How can an antibody grip a surface that mixes greasy and charged side chains? The site here, on an anti-sigma factor antagonist from Pseudomonadota, is mostly helical, with phenylalanine, leucine and methionine lying near arginines and glutamates. A binder has to cover the nonpolar parts while leaving the polar groups access to partners or to water.

The target sequence is: MSVSIHTQTQGQIAKIKLKGRFNFSAHREFRDAYTSALTDAQVKSFEIDMQDVDYIDSSALGMLLLLKERADAERKEIQIVRCSPVVLDVFKVANFKNLFKIS

The starting antibody Fv is: VH: EVKLQESGPSLVKPSQTLSLTCSVTGDSVSLDYWSWIRQFPGNRLEYMGFVFHLGYLFYNPSLKSRISITRDTSKNQYYLDLNSVTTEDTAVYYCANGFGDYWGQGTTVTVSS VL: DIELTQSPATLSVTPGNSVSISCRASQSVQLNSRKNALFWYQQKSHESPRLLIKYANQLESGIPSRFSGSGSGTDFTLSINSVETEDLAVYFCQQEKDELATFGGGTKLEIK

Folding the sequences together gives this model.
Amino acid sequence: MSVSIHTQTQGQIAKIKLKGRFNFSAHREFRDAYTSALTDAQVKSFEIDMQDVDYIDSSALGMLLLLKERADAERKEIQIVRCSPVVLDVFKVANFKNLFKIS
Amino acid sequence: EVKLQESGPSLVKPSQTLSLTCSVTGDSVSLDYWSWIRQFPGNRLEYMGFVFHLGYLFYNPSLKSRISITRDTSKNQYYLDLNSVTTEDTAVYYCANGFGDYWGQGTTVTVSS
Amino acid sequence: DIELTQSPATLSVTPGNSVSISCRASQSVQLNSRKNALFWYQQKSHESPRLLIKYANQLESGIPSRFSGSGSGTDFTLSINSVETEDLAVYFCQQEKDELATFGGGTKLEIK
């Protein structure tokens, strides 16, 4: 099964919760999940919740970097939270802590 | 608004390389999936492949050894190279973003002696 | 490859009547419990394809509400209520469950 995505805006934070396998099949739904918040003047940051993500690959890393580039253009911050050990290992190899606030 | 436009030769001889350019305005070629699709006589559409961030790319297995899709961010263009063409490669070639929101107008390429 | 079979190949209709176009996939294109990787395009003569429907049933922005989509798994339908003369076109379904997108063979809608 492809990842399921739940979104919620709380105050100035656009929250995106992912569940399952984050791979190529999610690319359209992930773009749809963040697009309106990118241009919403009340939104100052994104929170990407990875607690229930059990698989991530290079396509998904590319999707996160694309969001990063678009968010930077709108001067919005990104925080990635609640990563599993498997996801953290992938982020470590990809040097994502140099690019994202990960907690 | 995102706009895409194909350019390149309209006639290519068999065994040569077909090379096409897609010029993108209104978005950066680094910020999306960028695809090539072709339409044969008789309307059949074939997805050829895409290029994306981090060097992630995909080529249709039916074209795998003949196709190359590349991009140039300084010119905001991406390219199709299709080697060793035959008359069966005669088609209208479209560039498009990977979400299908934006398509070029298409360019007709005829492969003939 | 996931093959898409459209039917009918050609459809003639009087303006004001409704039509349905079928697309059948050789394998499920379901992504999750709510979404299918199935898309519908309209192509008018001498134009590039235009996206109409996303995820089987979501109308693309700017597309008239007389267009709708339904179905899941392997069986999908594009419906056009009260067909208008400008709807003369070829209609394609497309799937994108993985990187290899494929298209149906097309359905030509003719206006009587």
């Amino acid at each position: 099964m492809s990842v399921s995505i739940h979104t919620q805006t709380q105050g100035q934070i656009a929250k995106i919760k992912l569940k399952g396998r984050f791979n190529f099949s999610a690319h359209r739904e992930f773009r749809d999940a963040y697009t309106s918040a990118l241009t919403d003047a009340q939104v100052k940051s994104f929170e990407i919740d990875m607690q229930d993500v059990d698989y991530i690959d290079s396509s998904a890393l590319g999707m996160l970097l694309l969001l990063k580039e678009r968010a930077d253009a709108e001067r919005k911050e990104i925080q990635i939270v609640r990563c599993s050990p498997v996801v953290l290992d992938v982020f470590k190899v990809a040097n994502f802590k140099n690019l994202f606030k990960i907690s | 608004e995102v706009k895409l436009q194909e350019s390149g030769p309209s006639l290519v001889k068999p065994s040569q390389t077909l090379s096409l350019t897609c010029s993108v305005t209104g978005d950066s070629v680094s910020l999306d999936y960028w695809s090539w699709i072709r339409q044969f006589p008789g309307n059949r559409l074939e997805y050829m492949g895409f290029v994306f961030h981090l060097g992630y790319l995909f080529y249709n297995p039916s074209l795998k050894s003949r196709i190359s899709i590349t991009r140039d961010t300084s010119k905001n263009q991406y390219y199709l190279d299709l080697n060793s063409v035959t008359t069966e490669d005669t088609a209208v070639y479209y560039c498009a973003n990977g979400f299908g929101d934006y398509w070029g107008q298409g360019t007709t390429v005829t492969v003939s002696s | 490859d996931i093959e898409l079979t459209q039917s009918p190949a050609t459809l003639s209709v009087t303006p004001g009547n409704s039509v349905s176009i079928s697309c059948r996939a050789s394998q499920s294109v379901q992504l999750n419990s709510r979404k299918n990787a199935l898309f519908w395009y309209q192509q008018k003569s001498h134009e590039s394809p235009r996206l109409l429907i996303k995820y089987a049933n979501q109308l693309e922005s700017g597309i008239p509400s007389r267009f709708s989509g339904s179905g899941s798994g392997t069986d999908f339908t594009l419906s056009i209520n009260s067909v208008e003369t400008e709807d003369l076109a070829v209609y394609f379904c497309q799937q994108e469950k993985d990187e290899l997108a494929t298209f149906g063979g097309g359905t030509k809608l003719e206006i009587k």

Residues are numbered sequentially along each chain, not by an antibody scheme. Binder residues are marked heavy-chain or light-chain, and each step is compared with the parent, the best design so far. All structures and outcomes reflect a prediction model's reading of the interface, and none is a laboratory measurement.

Step 1. What happens when light-chain Ala101, in CDR-L3, is changed to Ile?

Result: Predicted binding is improved, and Ile101 is carried forward. Neither side chain holds a steady contact with the target at this stage. Elsewhere, heavy-chain His53 gains packing against the target's Leu66 and Glu69, and heavy-chain Phe99 against Phe24, while heavy-chain Asp27 loses its salt bridge to Arg70. The bulkier residue may adjust how the loops sit, but no direct contact explains the gain.

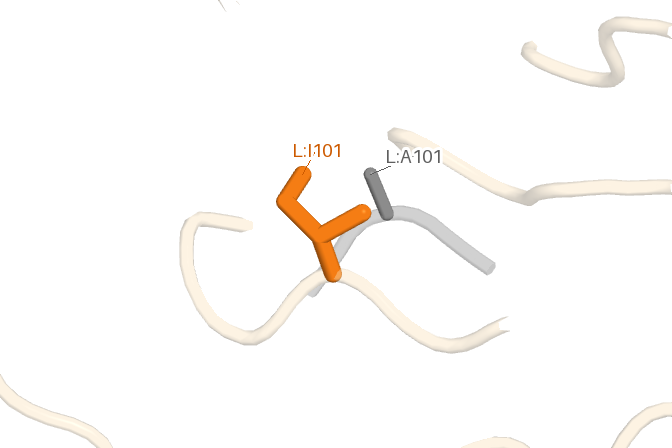
Light-chain Ala101 to Ile, with no target residue near enough to draw; close-ups show the old side chain in gray, the new in orange and target residues in blue. The close-ups each come from a single predicted structure, whose polar contacts are dashed; some don't hold up in repeat predictions, and the text doesn't count them.

Step 2. How does the design respond to heavy-chain Tyr33 to Leu, in CDR-H1?

Result: The mutant is inferior by the score, so the parent stays. Tyrosine lies against the target's Phe24 and His27, whereas leucine reaches only Phe24. A broad aromatic side chain probably spans these two rings better than a shorter, branched one.

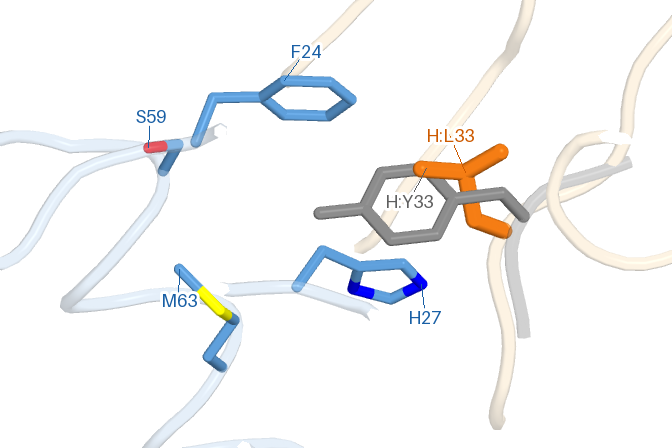
Heavy-chain Tyr33 to Leu, with target Phe24, His27, Ser59 and Met63.

Step 3. What follows from combining heavy-chain Leu54 to Phe with light-chain Glu99 to Ser?

Result: The pair is predicted to weaken binding greatly and is dropped. In CDR-H2, phenylalanine meets the target's Leu65 just as leucine does, so its added bulk finds no new partner. In CDR-L3, the short serine gives up most of glutamate's packing against the target's Phe24. Uncovering that ring could be costly, but the two effects cannot be separated.

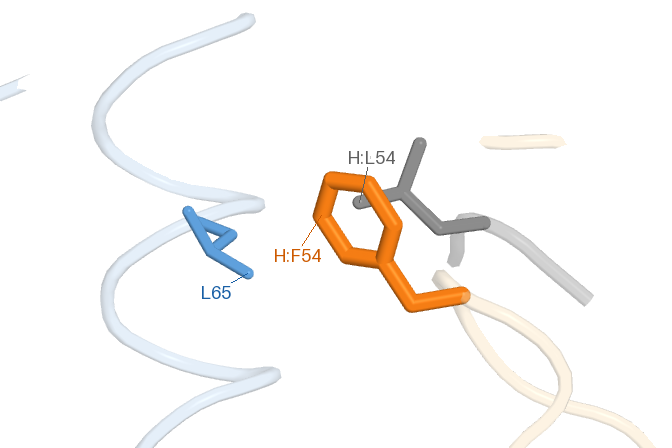
Heavy-chain Leu54 to Phe, with target Leu65.

Step 4. What do heavy-chain Phe52 to Tyr and light-chain Glu96 to Asp do together?

Result: This design is far superior by the score, and both mutations enter the parent. In CDR-H2, Tyr52 still covers the target's Gly62 and Met63, and in this model touches Ser59 in place of Leu66. In CDR-L3, the shorter Asp96 keeps the hydrogen bond to the target's His27 and the salt bridge to Arg28, while its packing moves from Phe24 and Arg28 to His27.

Nearby, heavy-chain Asp32 gains a salt bridge to the target's Arg70, and heavy-chain Tyr33 now hydrogen-bonds to His27. The interface seems to settle into a better polar fit, though this step alone cannot divide the credit.

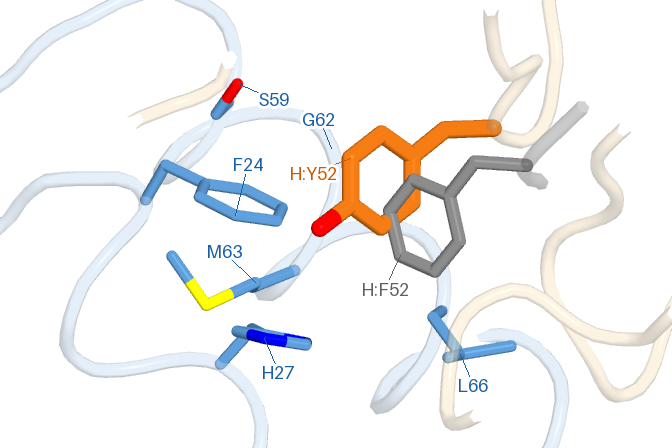
Heavy-chain Phe52 to Tyr, with target Phe24, His27, Ser59, Gly62, Met63 and Leu66.

Step 5. What is the effect of heavy-chain Phe99 to Tyr, in CDR-H3?

Result: The mutation is predicted to strengthen binding and is kept. Both rings nestle against the target's His27, Arg28, Arg31 and Leu66, with a backbone hydrogen bond to Arg28. A hydroxyl may suit these partly polar surroundings, but the unchanged contacts do not account for the improvement.

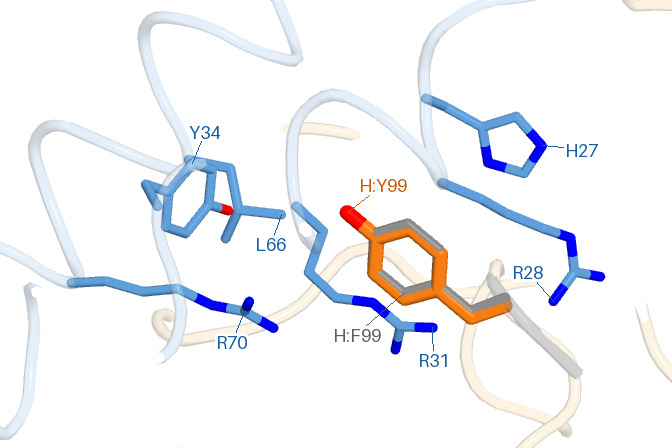
Heavy-chain Phe99 to Tyr, with target His27, Arg28, Arg31, Tyr34, Leu66 and Arg70.

Step 6. How does heavy-chain Tyr56 to Arg, in CDR-H2, fare?

Result: Predicted binding is sharply reduced, and Tyr56 stays. Its ring covers the target's Ser58, Leu61, Gly62 and Leu65. Arginine hydrogen-bonds to the side chain and backbone of Ser58 but leaves the rest of that patch, and the salt bridge from heavy-chain Asp32 to Arg70 also disappears. The new hydrogen bonds appear to be poor payment for the lost nonpolar cover.

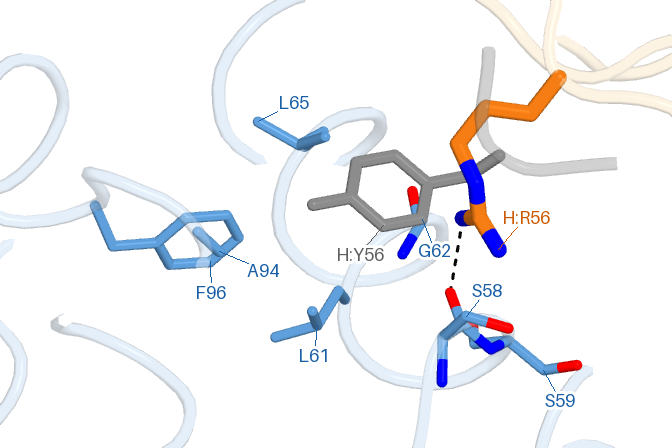
Heavy-chain Tyr56 to Arg, with target Ser58, Ser59, Leu61, Gly62, Leu65, Ala94 and Phe96.

Step 7. What happens on reverting heavy-chain Tyr52 to Phe?

Result: The reversion is far inferior by the score and is discarded. In the current parent, Tyr52 rests on the target's Gly62, Met63 and Leu66, and phenylalanine does the same. However, heavy-chain Asp32 loses its salt bridge to Arg70, which heavy-chain Asp27 takes over, and heavy-chain Tyr33 loses its hydrogen bond to His27.

The lost bonds are those that appear in step 4. This single mutation shows that the hydroxyl matters in the model, perhaps by positioning the neighbouring loops.

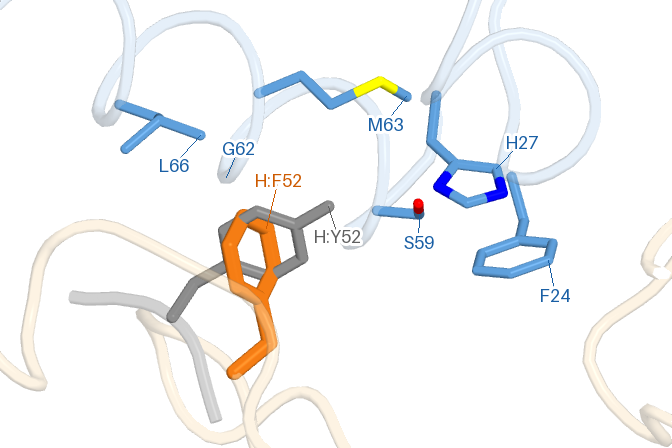
Heavy-chain Tyr52 to Phe, with target Phe24, His27, Ser59, Gly62, Met63 and Leu66.

Step 8. What comes of pairing light-chain Leu31 to Ser with light-chain Gln94 to Glu?

Result: Predicted binding is much reduced, so neither is kept. In CDR-L1, Leu31 packs against the target's Ser2 and shares a backbone hydrogen bond with it, while serine only grazes it. In CDR-L3, Glu94 forms a salt bridge with the target's Arg28, which glutamine hardly reaches. The lost grip on Ser2 may be responsible, or a second acid may be unwelcome where light-chain Asp96 already pairs with Arg28.

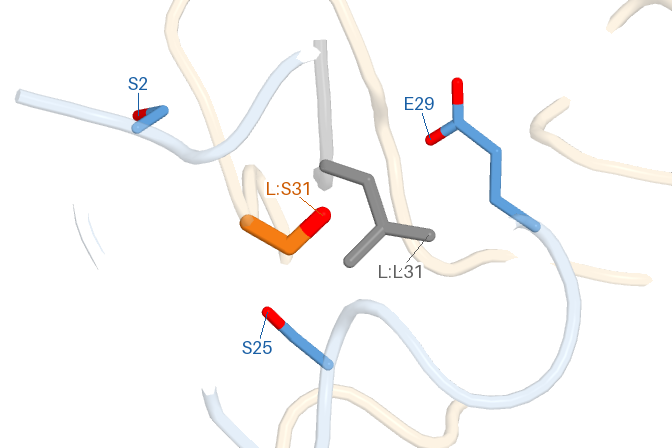
Light-chain Leu31 to Ser, with target Ser2, Ser25 and Glu29.

Step 9. Where does heavy-chain Leu31 to Tyr, in CDR-H1, take the design?

Result: It is predicted to weaken binding, and the parent stands. Both residues contact the target's Glu69, Arg70 and Ala73, but tyrosine lacks leucine's backbone hydrogen bond to Arg70. The adjacent heavy-chain Asp32 loses its salt bridge to that arginine too, suggesting that the larger ring displaces the loop.

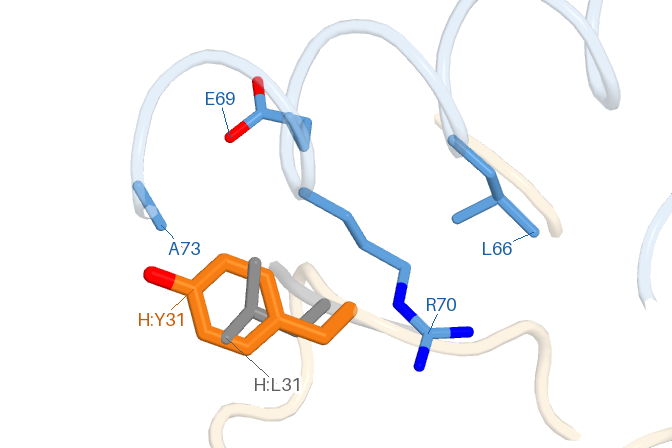
Heavy-chain Leu31 to Tyr, with target Leu66, Glu69, Arg70 and Ala73.

Step 10. What if heavy-chain Asp32 to Ile is combined with heavy-chain Asp101 to Thr?

Result: By the score, the double mutant is far inferior, and it is set aside. In CDR-H1, Ile32 trades the salt bridge with the target's Arg70 for packing on Leu66 and Glu69, and heavy-chain Leu31 loses its backbone bond to Arg70. In CDR-H3, Thr101 gives up the salt bridge to the target's Arg31 and makes no lasting contact. Leaving both arginines without these partners is a plausible cause, though their shares are unknown.

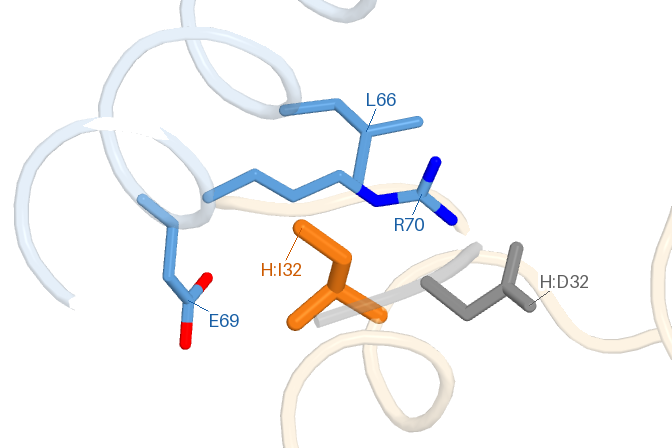
Heavy-chain Asp32 to Ile, with target Leu66, Glu69 and Arg70.

Step 11. What does heavy-chain Phe50 to Tyr, in CDR-H2, do?

Result: Predicted binding is essentially unchanged, and Phe50 is retained. Either ring packs against the target's Phe24. Light-chain Glu99 loses a hydrogen bond to Ser59 but also escapes the like charge of Asp57, and these effects may offset each other.

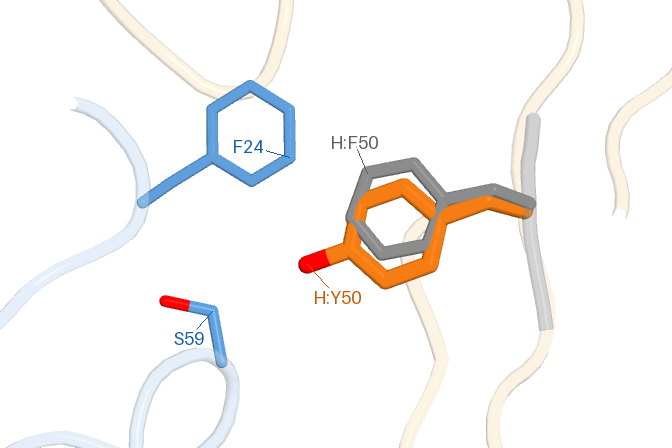
Heavy-chain Phe50 to Tyr, with target Phe24 and Ser59.

Step 12. How does the interface respond to light-chain Asp96 to Gly?

Result: Predicted binding is reduced, so Asp96 remains. Glycine only brushes the target's Phe24 and Ser25, giving up both the hydrogen bond to His27 and the salt bridge to Arg28. A carboxylate seems well matched to this pair, and glycine may also loosen the loop.

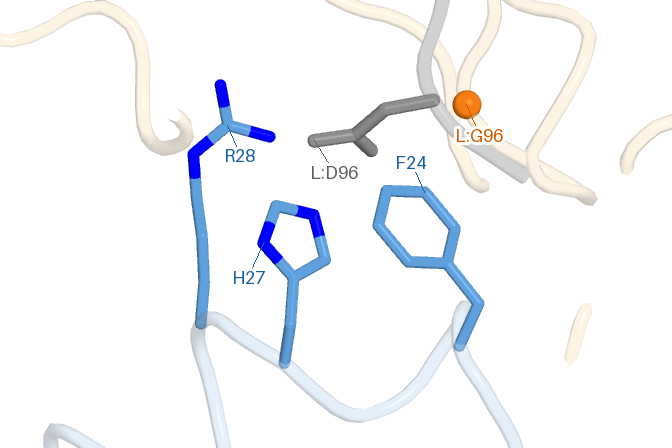
Light-chain Asp96 to Gly, with target Phe24, His27 and Arg28.

Step 13. What follows from light-chain Tyr55 to Trp, in CDR-L2?

Result: The score is about level with the parent's, and the mutation is not adopted. Tryptophan keeps the packing on the target's Arg28 and extends to Glu29, but light-chain Lys35 loses its salt bridge to Glu29. One contact apparently substitutes for another.

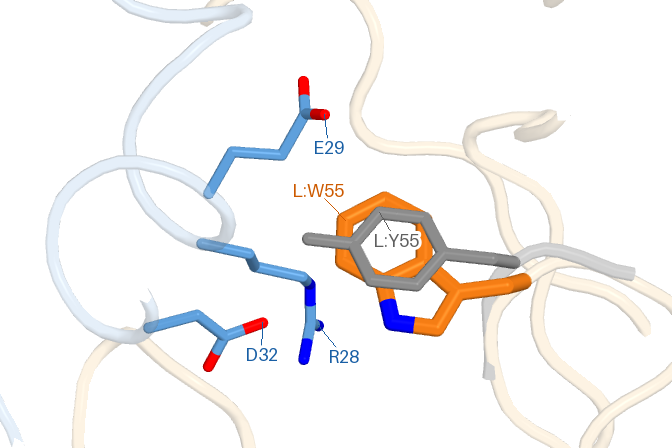
Light-chain Tyr55 to Trp, with target Arg28, Glu29 and Asp32.

Step 14. What is the outcome of heavy-chain Tyr52 to Thr?

Result: Threonine is predicted to weaken binding greatly, and Tyr52 stays. The small side chain loses steady contact with the target's Gly62, Met63 and Leu66, and heavy-chain Tyr56 slips off Leu61 and Gly62. Taken with step 7, this suggests that the position needs both the ring and the hydroxyl at its tip.

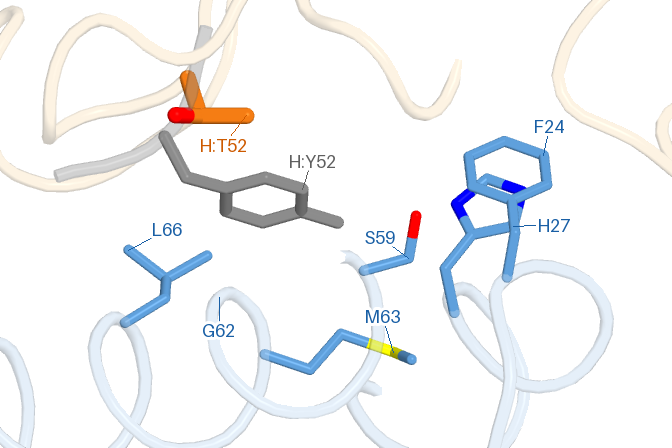
Heavy-chain Tyr52 to Thr, with target Phe24, His27, Ser59, Gly62, Met63 and Leu66.

Step 15. How do heavy-chain Asp101 to Ser and light-chain Phe39 to His fare together?

Result: Predicted binding is about the same, and the parent is kept. Ser101 loses the salt bridge to the target's Arg31, while His39, in CDR-L1, preserves phenylalanine's packing on Arg28 and adds a hydrogen bond to it. Either the changes compensate or neither matters much. This hints that Asp32 is the costlier loss in step 10, without proving it.

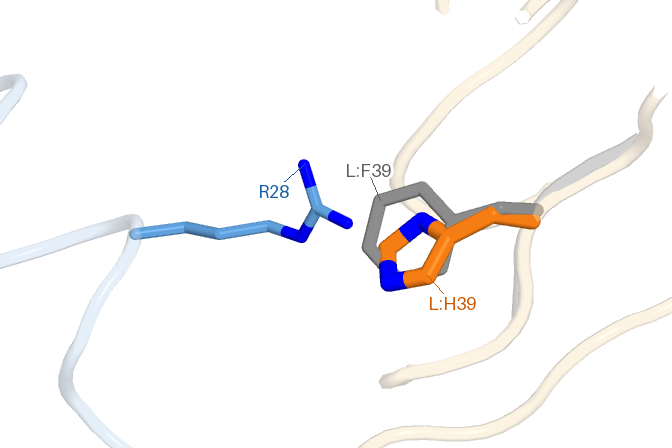
Light-chain Phe39 to His, with target Arg28.

Step 16. What happens with heavy-chain Tyr99 to Arg plus light-chain Asp96 to Ser?

Result: The design is far inferior by the score and is not kept. The model cannot place it reliably, so its contacts are unknown. The mutations remove a ring that lies against the target's His27, Arg28, Arg31 and Leu66, and an acid that pairs with His27 and Arg28. Putting a positive charge near two arginines while removing a negative one is probably unfavorable.

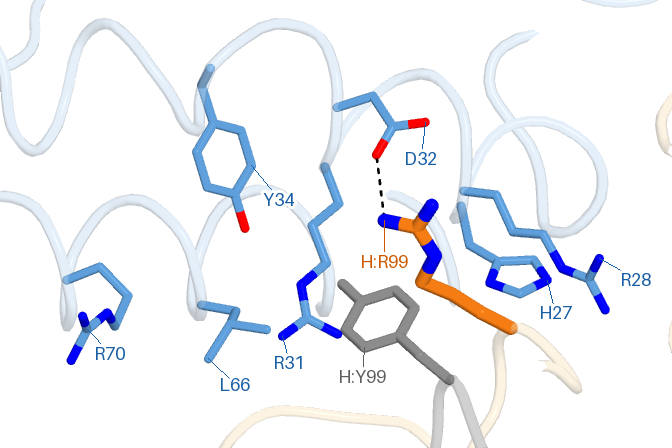
Heavy-chain Tyr99 to Arg, with target His27, Arg28, Arg31, Asp32, Tyr34, Leu66 and Arg70.

The best design overall is the one from step 5, carrying heavy-chain Phe52 to Tyr and Phe99 to Tyr, and light-chain Glu96 to Asp and Ala101 to Ile. It is far superior to the start by the score, with a confidently predicted interface in which light-chain Ile101 now touches the target's Phe24.

Its sequence is: VH: EVKLQESGPSLVKPSQTLSLTCSVTGDSVSLDYWSWIRQFPGNRLEYMGFVYHLGYLFYNPSLKSRISITRDTSKNQYYLDLNSVTTEDTAVYYCANGYGDYWGQGTTVTVSS VL: DIELTQSPATLSVTPGNSVSISCRASQSVQLNSRKNALFWYQQKSHESPRLLIKYANQLESGIPSRFSGSGSGTDFTLSINSVETEDLAVYFCQQDKDELITFGGGTKLEIK

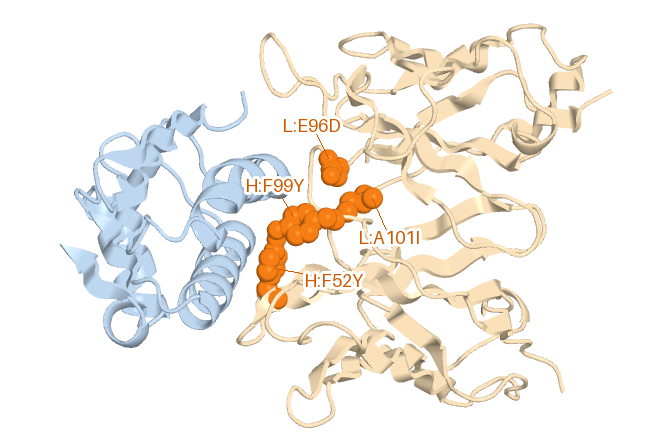
The whole final complex, with the target in pale blue, the binder in pale orange and side chains that differ from the start as orange spheres.

For this target, the predictions favor aromatic cover supported by well-placed acids. Heavy-chain Tyr52 and Tyr56 cover the helix around the target's Gly62, heavy-chain Tyr33 spans Phe24 and His27, and heavy-chain Tyr99 lies against His27, Arg28 and Arg31. Tyrosine is preferred to phenylalanine at heavy-chain 52 and 99, while either serves at heavy-chain 50. Light-chain Asp96 supplies the acid for His27 and Arg28. Heavy-chain Leu31 and Asp32 engage Arg70, although the evidence for Asp32 is indirect.

The predictions argue against shrinking the rings at heavy-chain 33 and 52, placing arginine at heavy-chain 56 and probably 99, enlarging heavy-chain Leu31 to tyrosine, or stripping the acid from light-chain 96. They favor keeping this packing and its polar partners together over chasing an extra hydrogen bond or salt bridge at their expense.